Designing a nanobody against a bacterial DUF2283 protein

A tyrosine on a loop marks this site on the target, a bacterial DUF2283 domain-containing protein. The site also includes hydrophobic strand residues, scattered charges and the C-terminal tail.

Target sequence: MKKVLYSKPYSYLVIEKDQDLYLTYFTGGPVEIDICVKLTKDKKSVIDKEGEVSITKIIEALKSDRNEMLSRRVTPSVRP

Starting nanobody: EVQLVESGGGLVQAGGSLRLSCVASGIDIEIRRMAWYRQPPGNERDWVATIMLEHPKYADSVKGRFTVSRDNAKNTLYLQMNSLEPEDTATYYCWDGLDGIWGQGTLVTVSS

The two are predicted to dock like this:
């Protein structure tokens, strides 16, 4: 069962599925695929407290650190 | 297995209407950025419309004539095409923005 916890159209989705937390964000190009990462459990409390500010910071960190993004990026078989 | 299957294409007179459908399996279109593209004969694939959640976007050439929508219960994306022009003749493709999946396409031919 999935639930959209936070969303901003054409910017991001934060989704809870089976007690795991996922962030999908958009890289901007018309044919560029979106990026979905699994977030650590500590990020949920930060997001619940700080909202969009924390989500934006997480996205900017992932955009600036390709290795961190790749370590957290989920494969098609596990994405919500 | 993820699949997108378009239908609803055909031959229509200029000024007419068609509704295209894209049935998805293996993904949940409700939480994905979904789009329609089209490829006119002998040309490149062009963006037509996108929808994320309840927020559609359209190419300038189709604004006011085309409407993208979805039925989440049927996991189906729609493109309602009104006031069709010969320039709308193309193969129309459904696309999933998270996994980059394309459908097979459905041909729309608009005659003058």
């Amino acid at each position: 069962m999935k639930k959209v916890l936070y969303s901003k159209p054409y910017s991001y989705l934060v989704i809870e599925k089976d007690q795991d937390l996922y962030l999908t964000y958009f890289t901007g190009g018309p044919v560029e695929i979106d990026i979905c990462v699994k977030l650590t459990k500590d990020k949920k409390s930060v997001i619940d407290k700080e909202g969009e500010v924390s989500i934006t910071k997480i996205i900017e960190a992932l955009k600036s650190d390709r290795n961190e993004m790749l370590s957290r990026r989920v494969t098609p078989s596990v994405r919500p | 297995e993820v699949q997108l299957v378009e239908s609803g294409g055909g031959l229509v007179q200029a000024g007419g209407s068609l509704r295209l459908s894209c049935v998805a399996s293996g993904i949940d279109i409700e939480i994905r950025r979904m789009a329609w593209y089209r490829q006119p004969p002998g040309n490149e694939r062009d963006w037509v419309a996108t929808i994320m959640l309840e927020h559609p976007k359209y190419a300038d050439s189709v604004k006011g004539r085309f409407t993208v929508s979805r039925d989440n219960a049927k996991n189906t994306l729609y493109l309602q095409m009104n006031s069709l022009e010969p320039e709308d003749t193309a193969t129309y493709y459904c696309w999933d923005g998270l996994d980059g999946i394309w459908g097979q396409g459905t041909l729309v031919t608009v005659s003058s």

Every structure and every effect on binding here is computed rather than measured. Numbering runs sequentially along each chain, and residues are the nanobody's unless marked as the target's. Each design modifies the current lead, initially the starting nanobody.

Problem 1. Ile31 in CDR1 rests against target Lys2, Ile15 and Pro80. Arg33 lies on target Tyr10 and Phe26, hydrogen-bonds to the target Glu32 backbone and pairs with target Asp34. His55 in CDR2 meets target Pro9 and Tyr10. True or false: I31T+R33K+H55N is predicted to outperform the current lead.

Solution. False, it is predicted to underperform badly, with no reliable pose. Lost hydrophobic contact or arginine hydrogen bonds could be responsible, but the swaps cannot be separated.

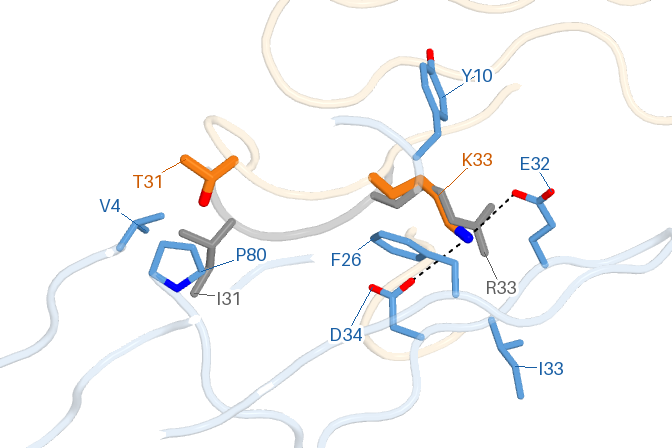
R33K and I31T near target Tyr10, Phe26 and Asp34, with old side chains gray, new ones orange and target residues blue. In every panel, a dashed line is a polar contact in that particular model; the discussion ignores those that don't recur across predictions.

Problem 2. In the model, does I31Q alone, at the contact with target Lys2, Ile15 and Pro80, tighten or loosen the complex?

Solution. It greatly loosens the modelled complex, leaving the placement uncertain. A polar amide probably suits this greasy patch less well than isoleucine.

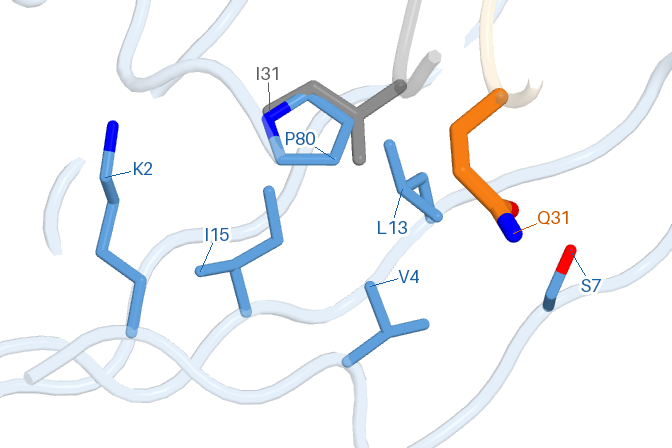
I31Q beside target Lys2, Ile15 and Pro80.

Problem 3. Arg32 hydrogen-bonds to the backbone of target Pro80. Indicate whether R32Y raises, lowers or preserves predicted binding.

Solution. It lowers predicted binding sharply. No dependable pose emerges, though a rigid ring may fit poorly beside the target's tail.

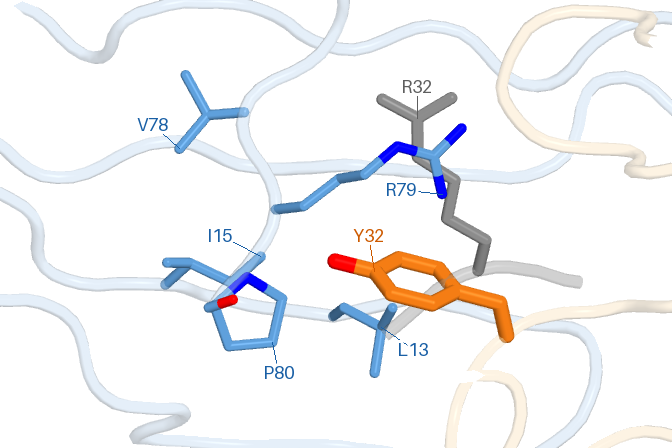
R32Y near target Val78, Arg79 and Pro80.

Problem 4. Gly26 has no steady contact, Arg32 bonds to target Pro80, and Asp99 in CDR3 forms a salt bridge with target Arg79. Is G26D+R32N+D99T bad news for predicted binding?

Solution. No, the prediction is good news, and this becomes the current lead. Asp26 bonds backbone to backbone with target Arg79, Asn32 hydrogen-bonds to target Ser77, and Thr99 grazes target Ile33 and Val78. Val2 and Ile27 gain contacts with the tail, while Ile31 leaves target Pro80 and Leu98 leaves target Arg79. The rearranged grip on the tail probably helps, but no single swap can take the credit.

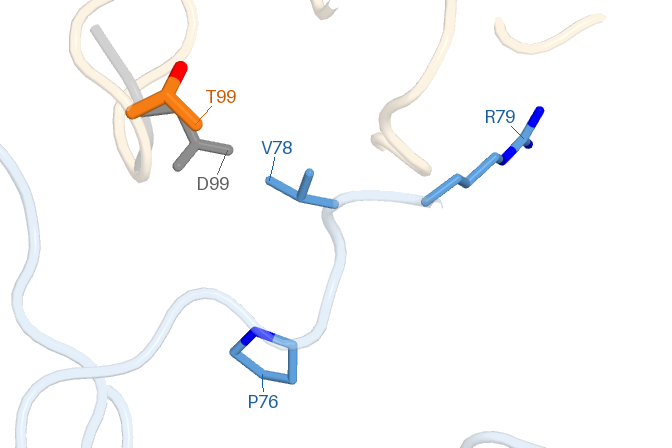
D99T near target Pro76, Val78 and Arg79.

Problem 5. Asp26 and Asn32 now bond to target Arg79 and Ser77, respectively. True or false: D26Y+N32S is predicted to outperform the current lead.

Solution. False, it is predicted to underperform. Tyr26 leans on target Arg79 without the backbone bond, Ser32 has no steady partner, and Asp28 loses its backbone bond to target Ser77. New packing apparently fails to replace these hydrogen bonds.

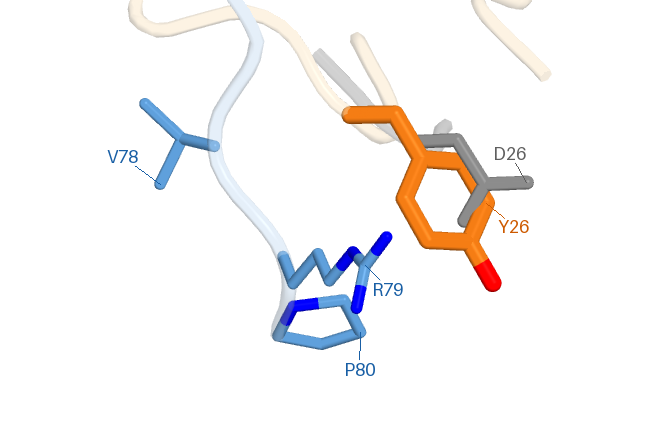
D26Y beside target Val78, Arg79 and Pro80.

Problem 6. Leu98 in CDR3 contacts target Asp34 and Thr75, and its backbone bonds to target Arg73. Does L98G tighten or loosen the modelled complex?

Solution. It tightens the modelled complex and is carried forward. Gly98 only brushes target Ile33 and Thr75, while Arg33 gains a bond to the target Pro30 backbone. Removing a greasy side chain beside a charge may let the loop settle more comfortably.

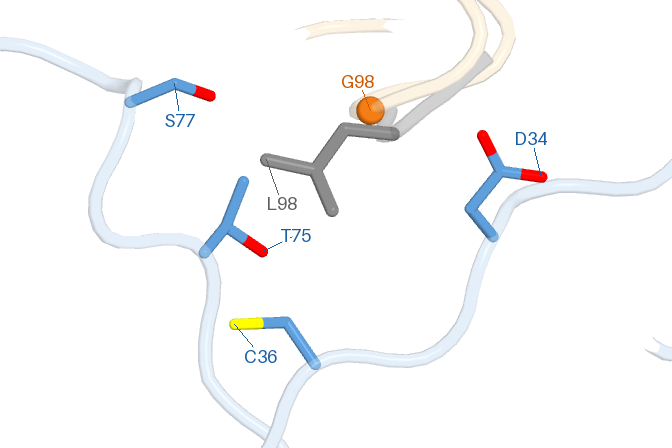
L98G near target Asp34 and Thr75.

Problem 7. In CDR2, Met52 nestles among target Pro9, Tyr10, Leu13 and Phe26, and Lys57 lies against target Tyr10. Indicate whether M52V+K57Y raises, lowers or preserves predicted binding.

Solution. It lowers predicted binding greatly, with no trustworthy pose. Valine may be too short for the pocket, or the new ring may crowd target Tyr10.

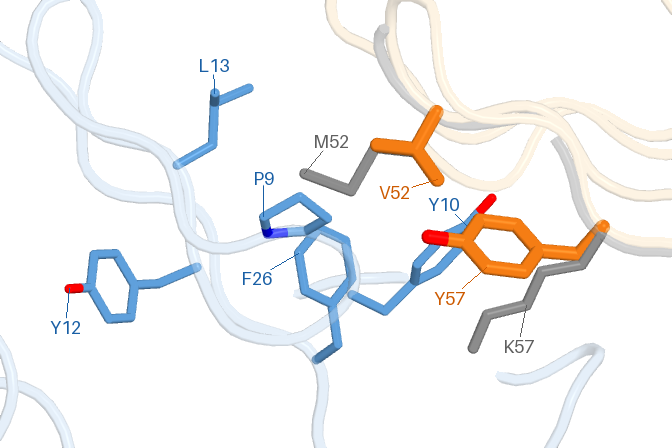
M52V+K57Y laid onto the earlier pose, near target Pro9, Tyr10 and Phe26.

Problem 8. Arg33 touches target Tyr10 and Phe26, bonds to the target backbone at Pro30 and Glu32, and pairs with target Asp34. Is R33L bad news for predicted binding?

Solution. Yes, the prediction is very bad news, and no convincing pose remains. Leucine offers neither charge nor side-chain hydrogen bonds, which likely explains the loss.

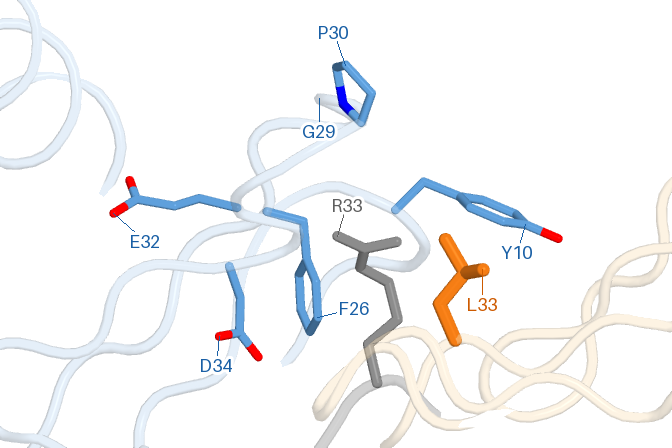
R33L among target Tyr10, Phe26, Glu32 and Asp34.

Problem 9. Ile27 rests on target Ser77 and Val78, while Pro56 skims target Tyr10. True or false: I27L+P56Y is predicted to outperform the current lead.

Solution. False, it is predicted to fall far behind and cannot be placed reliably. Altered branching against the tail or loss of proline's rigidity could be the cause.

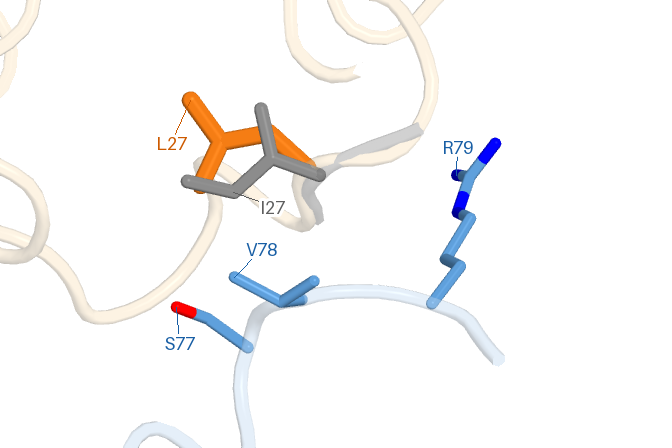
I27L laid onto the earlier pose, beside target Ser77, Val78 and Arg79.

Problem 10. Arg33 links target Tyr10, Phe26, Pro30, Glu32 and Asp34. Leu53 grazes target Val4, Ser7 and Leu13, and Gly97 bonds backbone to backbone with target Asp34. Does R33A+L53M+G97W tighten or loosen the modelled complex?

Solution. It loosens the modelled complex, and the pose shifts. Ala33 touches target Val31, Met53 meets target Ser7 and Pro9, and Trp97 spreads across a target surface including Leu13, Phe26, Asp34 and Arg79. Val2, Asp26 and Ile27 lose tail contacts. Tryptophan may partly fill the space arginine vacates without making up for it.

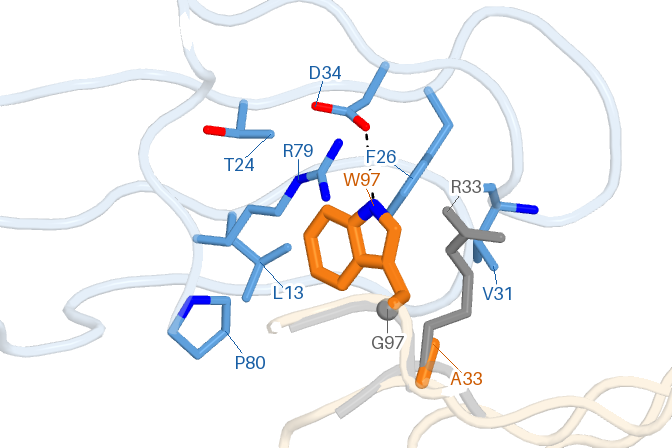
G97W and R33A near target Phe26, Val31 and Asp34, with the old binder laid onto the new pose.

Problem 11. Ile27 sits on target Ser77 and Val78, Leu53 brushes target Val4, Ser7 and Leu13, and Gly100 skims target Ile33. Indicate whether I27P+L53V+G100I raises, lowers or preserves predicted binding.

Solution. It lowers predicted binding steeply, leaving no credible pose to explain why. Proline might distort CDR1, or isoleucine might crowd CDR3.

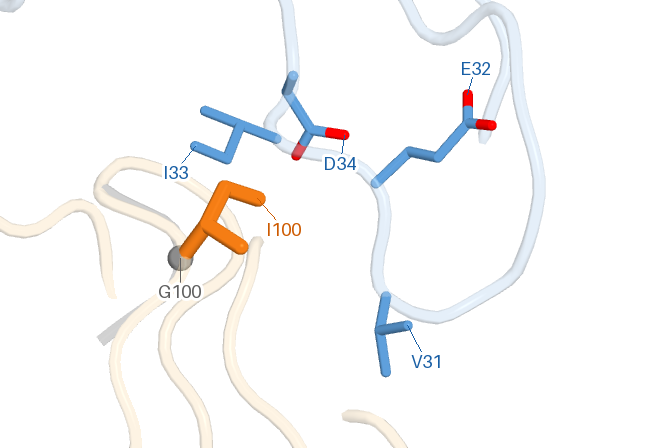
G100I laid onto the earlier pose, near target Glu32 and Ile33.

Problem 12. Ile27 contacts target Ser77 and Val78, and Met52 contacts target Pro9, Tyr10, Leu13 and Phe26. Is I27V+M52L bad news for predicted binding?

Solution. No, the prediction is good news, and both swaps enter the current lead. Val27 keeps the tail contacts. Leu52 gives up target Leu13 but keeps the rest, including a backbone bond to target Tyr10. Asp28 gains a salt bridge with target Arg79, and Arg33 presses against target Asp34. Together, the swaps may help neighbouring residues seat better.

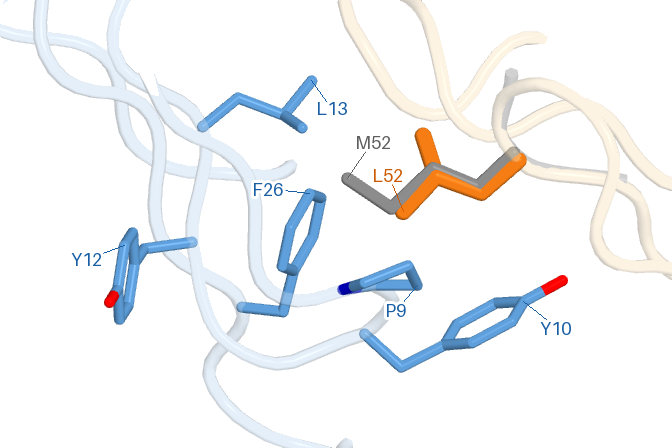
M52L among target Pro9, Tyr10, Leu13 and Phe26.

Problem 13. Val27 lies on target Ser77 and Val78, and Leu52 on target Pro9, Tyr10 and Phe26. True or false: V27A+L52V is predicted to outperform the current lead.

Solution. False, it is predicted to do far worse. Ala27 hardly reaches the tail, Val52 loses target Phe26, and Asp26 and Asp28 lose their backbone bonds to the tail. One or both new side chains are probably too small.

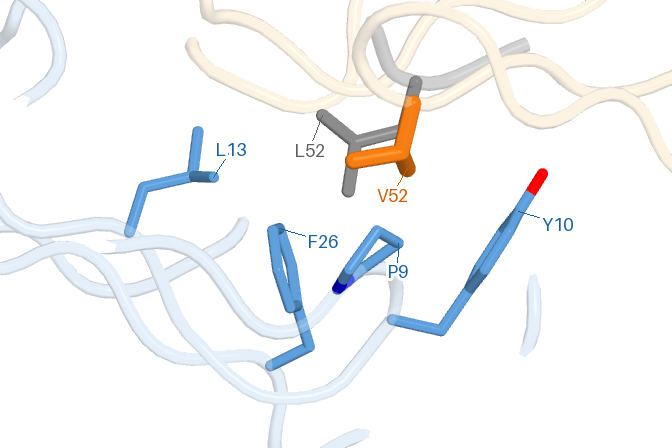
L52V near target Pro9, Tyr10 and Phe26.

Problem 14. Asp26 bonds backbone to backbone with target Arg79. Does D26L tighten or loosen the modelled complex?

Solution. Neither; predicted binding is about the same, and the current lead keeps Asp26. Leu26 makes the same bond, suggesting that the backbone matters more here than the charge.

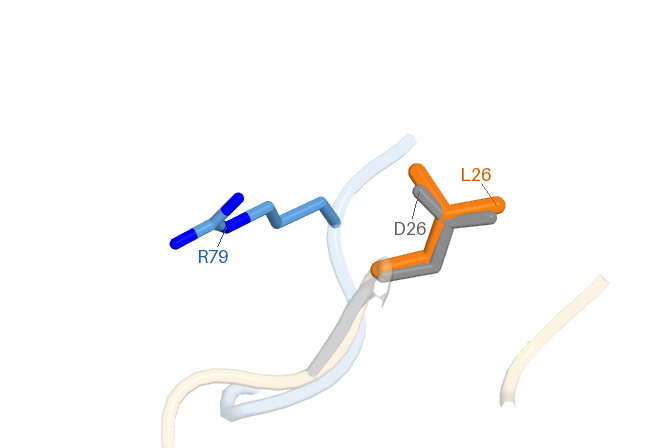
D26L beside target Arg79.

Problem 15. Arg33 spans the target from Tyr10 and Phe26 to Asp34, Leu53 rests on target Leu13, and Pro56 grazes target Tyr10. Indicate whether R33A+L53E+P56R raises, lowers or preserves predicted binding.

Solution. It lowers predicted binding severely, with no clear pose. Losing Arg33 is a likely cause, given R33L, though a charge beside target Leu13 or the loss of proline may contribute.

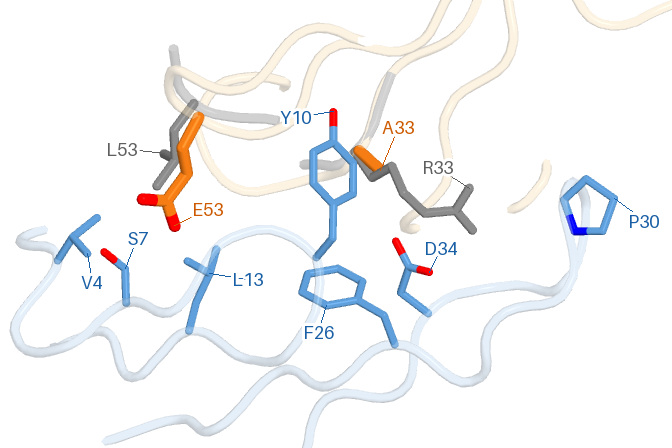
R33A and L53E laid onto the earlier pose, near target Tyr10, Leu13 and Asp34.

Problem 16. Asp26 bonds to the target Arg79 backbone. Asp28 forms salt bridges with target Lys2 and Arg79 and a backbone bond with target Ser77. Is D26L+D28S bad news for predicted binding?

Solution. Yes, the prediction is very bad news. The backbone bonds survive, but the salt bridges vanish. Since D26L alone changes little, the lost charge at position 28 is the likely cause.

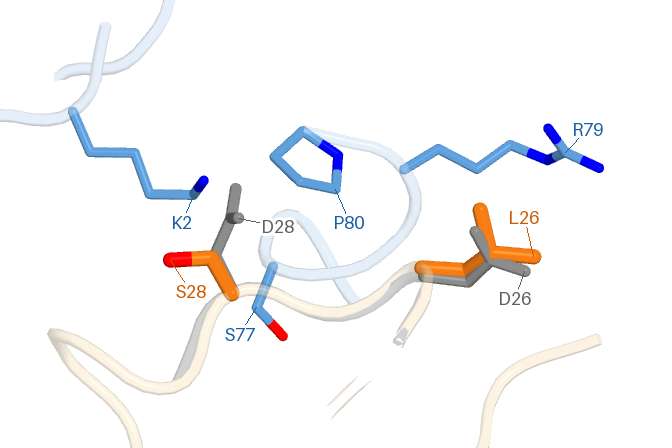
D28S and D26L near target Lys2, Ser77 and Arg79.

The best design overall comes from Problem 12. It carries G26D+I27V+R32N+M52L+L98G+D99T and is predicted to bind far better than the start, with a confidently modelled interface.

Final sequence: EVQLVESGGGLVQAGGSLRLSCVASDVDIEINRMAWYRQPPGNERDWVATILLEHPKYADSVKGRFTVSRDNAKNTLYLQMNSLEPEDTATYYCWDGGTGIWGQGTLVTVSS

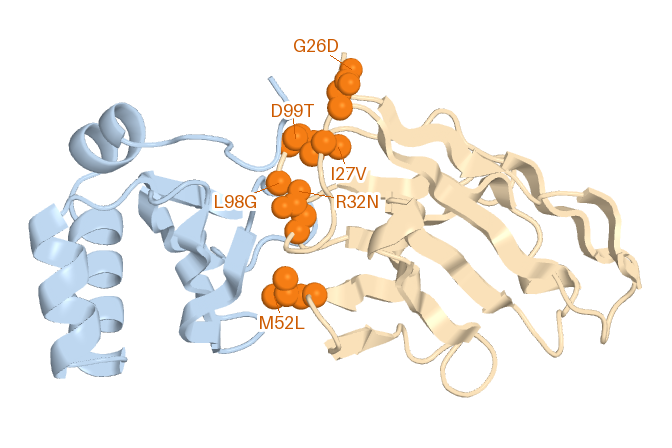
The whole final complex, with the target pale blue, the binder pale orange and side chains that differ from the start as orange spheres.

For this target, the predictions favor arginine at 33, to lie on target Tyr10 and Phe26 while pairing with target Asp34, and aspartate at 28, between target Lys2 and Arg79. They favor hydrophobic side chains of matching size: isoleucine at 31, leucine or methionine at 52, and valine or isoleucine at 27. Along the target's tail they favor backbone bonds from 26 and 28, with Asn32 reaching target Ser77, and in CDR3 they prefer glycine to leucine at 98.

The predictions argue against removing the charge at 28 or 33, putting a polar residue at 31 or placing tyrosine at 32. On the weaker evidence of combined swaps, they also disfavor alanine at 27 and valine at 52.